The starting design is a 75-residue helical minibinder, modelled against a nucleic acid-binding protein from an unclassified Streptomyces (possibly one domain of it).

Starting binder: MSILEQLINDYIEIKQKNKGKFDISELSSETKFLLKKLKIKILAANLSKKDFKKLYDIIVNKKAPYEFEREYLFN

Target: MATTYDFPSDLLAGQEELHQVRAELSALLKRLPWSVEPLDGFSDENGWRKIERPASPGWSEDEQAEVEKLRRRERELAVFVSTHRYWAEITGPDRVRARSDLKRTREPADGDGDGPERDA

Co-folded model of the target and the binder:
């Protein structure tokens, strides 16, 4: 059977909040223009790939502050989770497996019946 | 070269090869493999908080249109 890891409660909570913050941030960024600053639209070809962007009104001060707040929290949680002392208790190869298992443990449990295949 | 500098250089190389791509589905199998290897190197390095913050701040560009750096390297 696969190795089961006994994660500290603060690590589990940190990973769960990281997931929530990332989801909030992604939803917010999706609603916002592609650039923080107001910019004219442009078209540019780079090799075989064409890049087009519509004019952007930029982000308001309130929008910038909200994104900054979420990004700051995301960074705090990413640092906390990734540098948690628990990882020192696990050897390098097992650490990768444990980290992957932590992410799956913190996925929302709401009706997730057809999860992806598990692998390292 | 320090492990931190090595990790930064690995990232820069991947980013330069994939300029203009923003979705993981647009990346070649080779590039996805390199990203997975980089993630493994980061985890195995067990960086100090100081070094991890520096790496994070270099990789996670708040003006980039991509989300794969945040999601695939530091999740």

Target residues are always labelled as such; all others belong to the binder. Binder helix 3 lays K49, F52, K53 and Y56 along the target helix spanning R75 to T83. From helix 2, I40 and L43 rest against target V96. Around these patches, E26, D57, K62 and R70 form salt bridges with target R49, R75, E68 and E74, respectively.

All structures and binding outcomes here are predictions, with no experimental measurements behind them. Each mutant is made from, and compared with, the reference: the best design so far.

## Mutant 1

If we make K49E and Y72F, do we lose predicted affinity?

Result: No, it stays about the same, and the reference stands. E49 keeps the contact with target V79 but loses lysine's packing and hydrogen bond with target T83, which therefore seem dispensable. Position 72 makes no lasting contact either way.

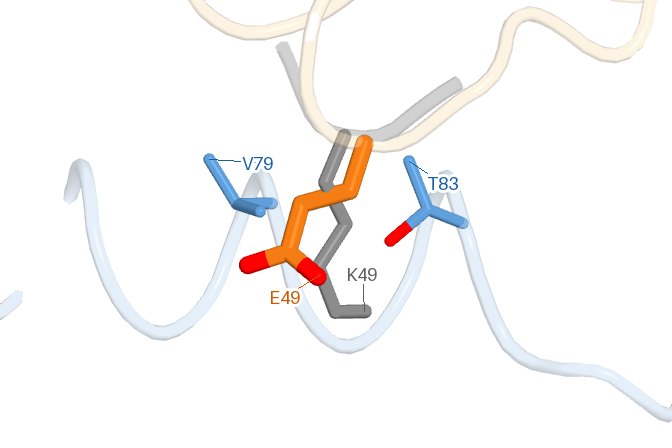
K49E beside target V79 and T83, with the old side chain gray, the new one orange and target residues blue. The close-ups each come from a single predicted structure, whose polar contacts are dashed; the discussion ignores those that don't recur across predictions.

## Mutant 2

What do E26D and N75D do to the modelled strength of the complex?

Result: Nothing notable, and neither replacement is kept. The shorter D26 loses the salt bridge to target R49. D75 trades a backbone hydrogen bond with target R99 for a salt bridge to target K103, so losses and gains may cancel.

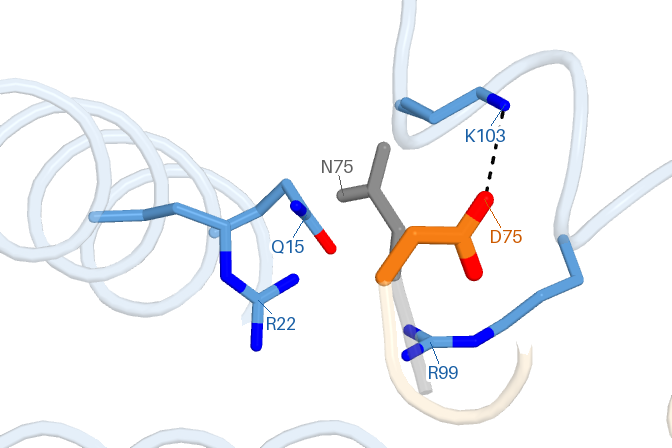
N75D with target Q15, R22, R99 and K103.

## Mutant 3

Should I expect A44D, Y56R and K62Y to boost binding?

Result: No, expect a steep decline. The binder can no longer be placed reliably. In the reference, A44 makes a backbone hydrogen bond with target R95, Y56 lies against target R75 and A78, and K62 pairs with target E68. Crowding at 44, repulsion at 56 or the lost charge at 62 could each contribute.

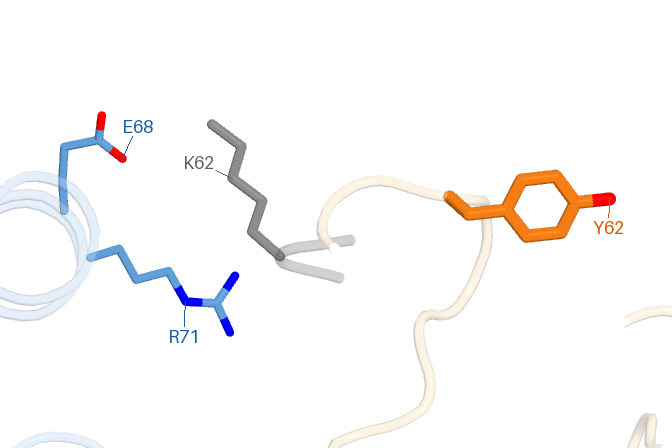
K62Y laid onto the reference pose, with target E68 and R71.

## Mutant 4

Up, down, or flat: predicted binding after F52Q and K62E?

Result: Far down. No dependable binding position emerges. Glutamine puts a polar group where F52 covers target A78, V79, S82 and T83, while E62 would face the like charge of target E68. Either could be responsible.

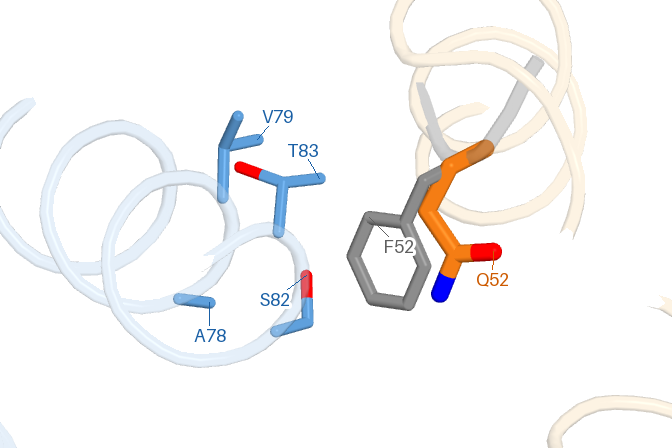
F52Q with target A78, V79, S82 and T83.

## Mutant 5

Is the F52S, D57W mutant a gain, a loss, or neutral for computed binding?

Result: A large loss. Its placement is again uncertain. Serine is probably too small to cover the F52 patch, and tryptophan cannot reproduce the D57 salt bridge to target R75.

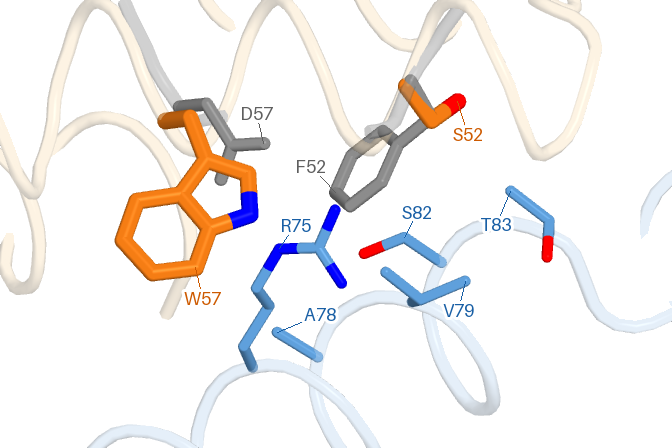
F52S and D57W laid onto the reference pose, with target R75, A78, V79, S82 and T83.

## Mutant 6

If we make K62S and F74S, do we lose predicted affinity?

Result: Yes, it falls. The binder shifts, and S62 holds neither target E68 nor R71, plausibly for lack of lysine's reach and charge. Position 74 goes from grazing target R99 to grazing target R22.

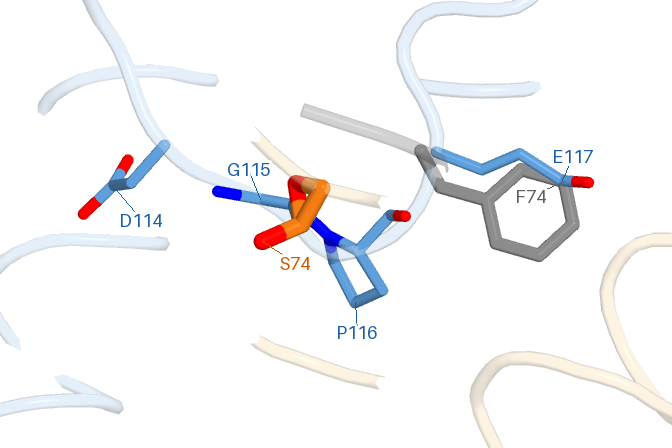
F74S with target D114, G115, P116 and E117, the old binder laid onto the new pose.

## Mutant 7

What do K49Q and Y56Q do to the modelled strength of the complex?

Result: They weaken it. Q49 still lies against target V79 and T83, without the hydrogen bond. Q56 only brushes the surface that tyrosine covered, suggesting that the ring's breadth is useful. As the binder moves, K53 leaves target R75 and K62 loses its backbone hydrogen bond with target R71.

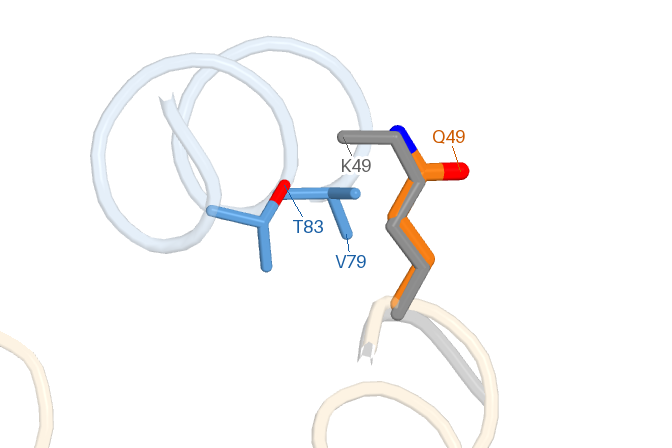
K49Q with target V79 and T83.

## Mutant 8

Should I expect K21Y, E67H and E71K to boost binding?

Result: Yes, a boost is predicted, and this mutant becomes the reference. K71 reaches target D114, where E71 had no partner; positions 21 and 67 remain without stable contacts. The binder resettles, gaining backbone hydrogen bonds from L43 and A45 to target R99 and from N75 to target R22, while K53 leaves target R75. The new seating may explain the gain, but no single replacement can be credited.

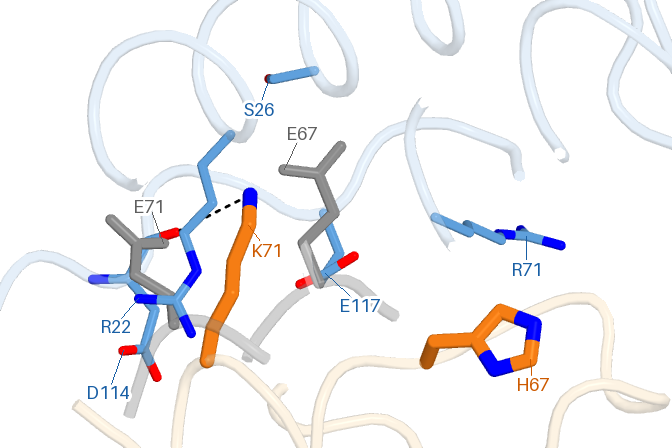
E71K and E67H with target R22, S26, R71, D114 and E117.

## Mutant 9

Up, down, or flat: predicted binding after V60S and R70Y?

Result: Up, and both replacements join the reference. Unlike valine, S60 makes a backbone hydrogen bond with target R71. R70 pairs with target E74 but sits near the positive target R71; Y70 hydrogen-bonds to the former and leans on the latter, probably easing repulsion. The binder shifts, bringing S25 to target R49 and Y66 to target W34, while N75 loses its bond to target R99.

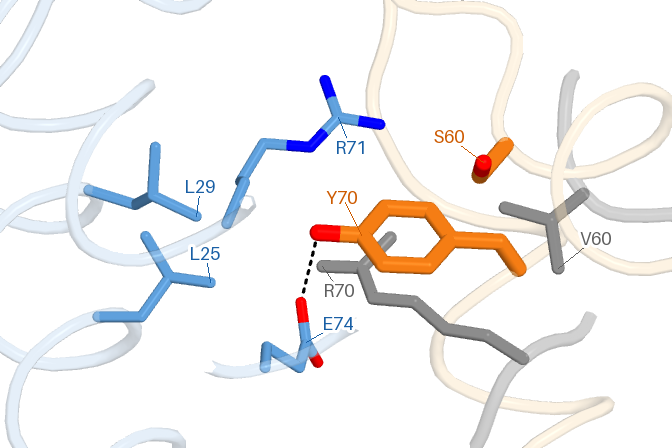
R70Y and V60S with target L25, L29, R71 and E74.

## Mutant 10

Is the A44G, I58F mutant a gain, a loss, or neutral for computed binding?

Result: A large loss. No trustworthy arrangement of the complex is found. Glycine may loosen helix 2 where A44 bonds with target R95. I58 has no lasting target contact, so a bulkier ring there might instead disturb the binder's own fold.

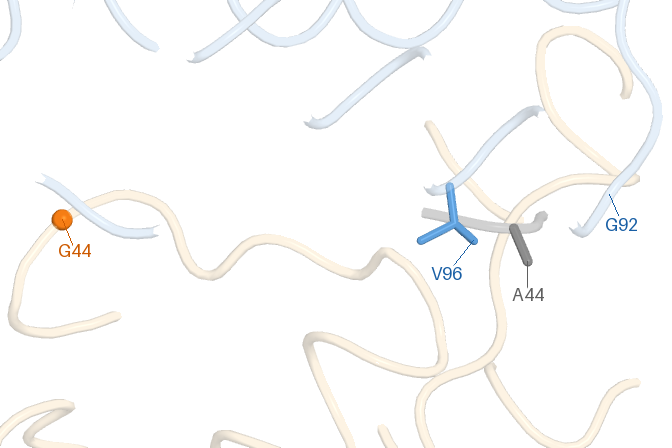
A44G laid onto the reference pose, with target G92 and V96.

## Mutant 11

If we make Y56W, K62D and F74S, do we lose predicted affinity?

Result: Yes, it falls sharply. W56 still covers target R75 and A78 and adds target E74, and S74 keeps a backbone hydrogen bond with target R22. However, D62 loses the salt bridge to target E68, and the displaced binder gives up the bond from A45 to target R99. Charge reversal and the larger ring are both possible causes.

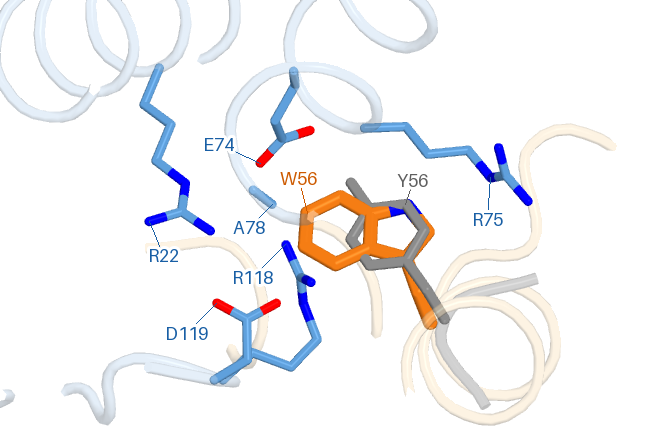
Y56W with target R22, E74, R75, A78, R118 and D119.

## Mutant 12

What do K49E and Y72F do to the modelled strength of the current complex?

Result: Nothing notable, so neither is adopted. As before, E49 keeps target V79 and releases target T83, while position 72 stays out of steady contact.

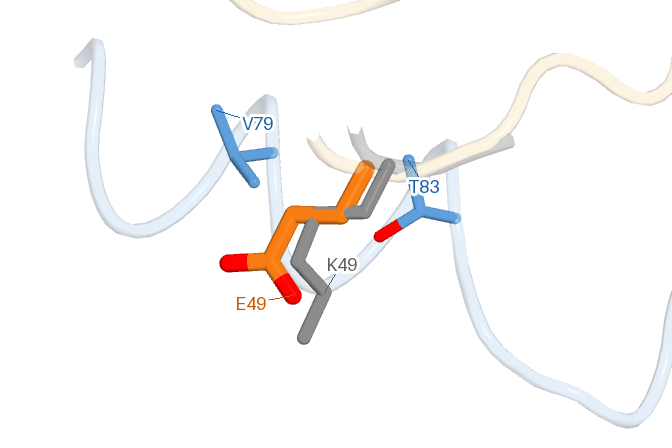
K49E with target V79 and T83.

## Mutant 13

Should I expect K53E and H67D to boost binding?

Result: No, expect little change; the reference stands. E53 retains target V79 and adds a salt bridge to target R75. Position 67 skims target R71 instead of target V36, and a backbone hydrogen bond with target R49 passes from S25 to E26. The new charge pair may barely repay the cost of shedding water.

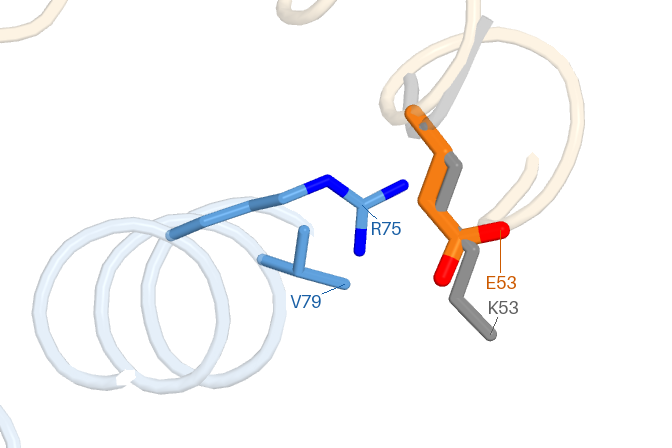
K53E with target R75 and V79.

## Mutant 14

Up, down, or flat: predicted binding after L43A, A45E and Y70F?

Result: Far down. Positions 43 and 45 keep their backbone hydrogen bonds with target R99, but alanine loses leucine's packing against target V96 and R99. F70 leaves target R71 and touches target E74 with no hydroxyl to bond to it. The binder moves, and S25 releases target R49. Lost packing and lost hydrogen bonds may both matter.

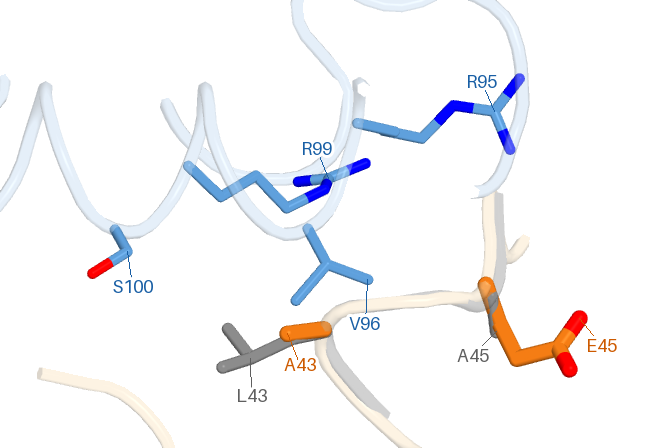
L43A and A45E with target R95, V96, R99 and S100.

## Mutant 15

Is the S29D, N61S mutant a gain, a loss, or neutral for computed binding?

Result: A gain, making it the new reference. Neither position holds the target before or after, so the effect seems indirect. In the loop following S61, K62 regains its backbone hydrogen bond with target R71, K63 meets target V36, and A64 bonds to that valine backbone to backbone. S25 and Y66 let go of target R49 and W34, respectively.

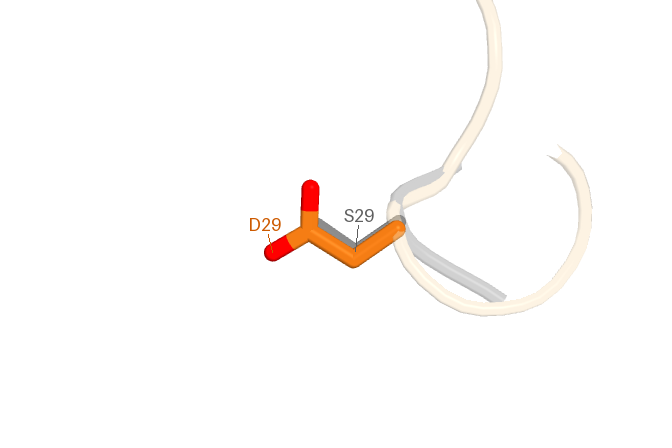
S29D, with no target residue near enough to draw.

## Mutant 16

If we make K36Y and Y72E, do we lose predicted affinity?

Result: Yes, a great deal. Neither original residue has a stable target contact; Y36 still has none, and E72 merely grazes target K103. The binder shifts, separating F22, K62 and K63 from their interactions with target W34, R71 and V36. I40 gains target V96, and K71 bonds with target R22 but nears the like-charged target R71. Contacts at the replaced positions do not explain the drop.

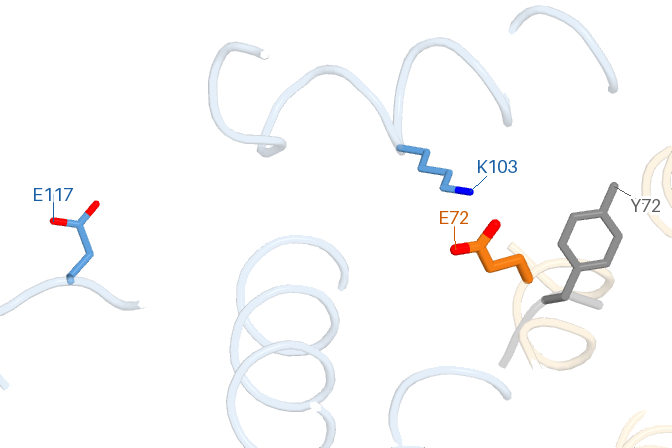
Y72E with target K103 and E117.

## Mutant 17

What do L43M, A45I and K71G do to the modelled strength of the complex?

Result: They weaken it. M43 preserves leucine's contacts and adds target S100, but I45 loses the backbone hydrogen bond with target R99. Position 71 hardly touches the target in either form, though glycine may loosen helix 4. The binder shifts and loop 62–64 loses its hold on target R71 and V36, which may account for the decline.

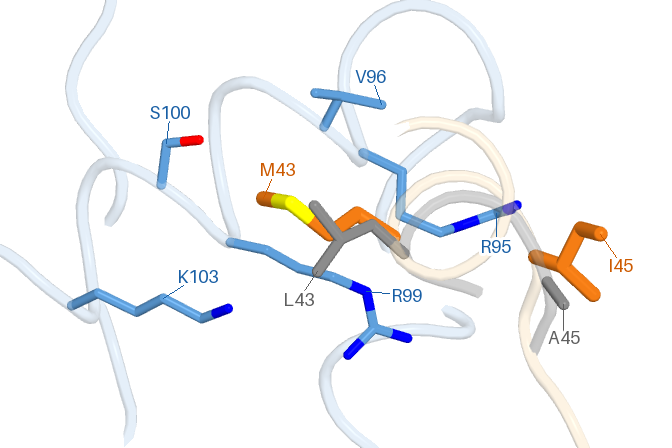
L43M and A45I with target R95, V96, R99, S100 and K103.

## The resulting design

Mutant 15 is the overall best, predicted to bind far better than the start, with a confidently modelled interface. It carries K21Y, S29D, V60S, N61S, E67H, R70Y and E71K.

Final binder: MSILEQLINDYIEIKQKNKGYFDISELSDETKFLLKKLKIKILAANLSKKDFKKLYDIISSKKAPYHFEYKYLFN

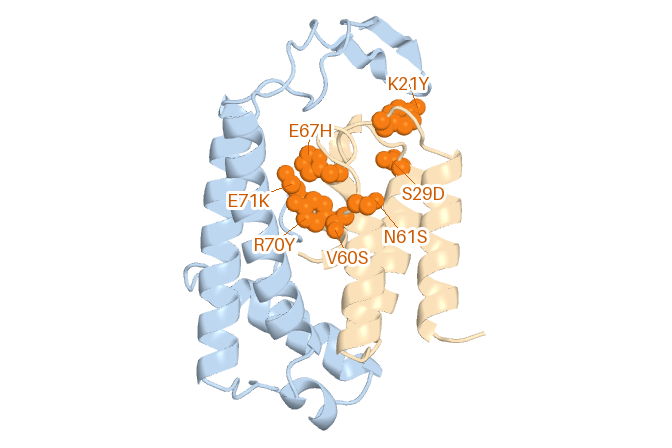
The final complex, with the target pale blue, the binder pale orange and side chains that differ from the start as orange spheres.

## What does this target want from a binder?

The predictions favor nonpolar cover on the target's helices: F52 over target A78 to T83, Y56 against target R75 and A78, and L43 against target V96 and R99. They favor small alanines at 44 and 45, where backbone hydrogen bonds form with target R95 and R99. Around this core, the preferred design has acidic D57 facing target R75, lysine at 62, and uncharged, hydrogen-bonding S60 and Y70 near target R71. Loop 63–65 follows target W34 to V36, while aromatic Y21 and F22 rest on the target's strands.

Positions 49 and 53 appear to tolerate charge reversal, and an added salt bridge need not improve predicted binding. The predictions disfavor mutants that shrink L43, make 52 polar, exchange A44, Y56 or K62, or put glycine in a helix. Because these replacements always come with others, each preference remains an inference.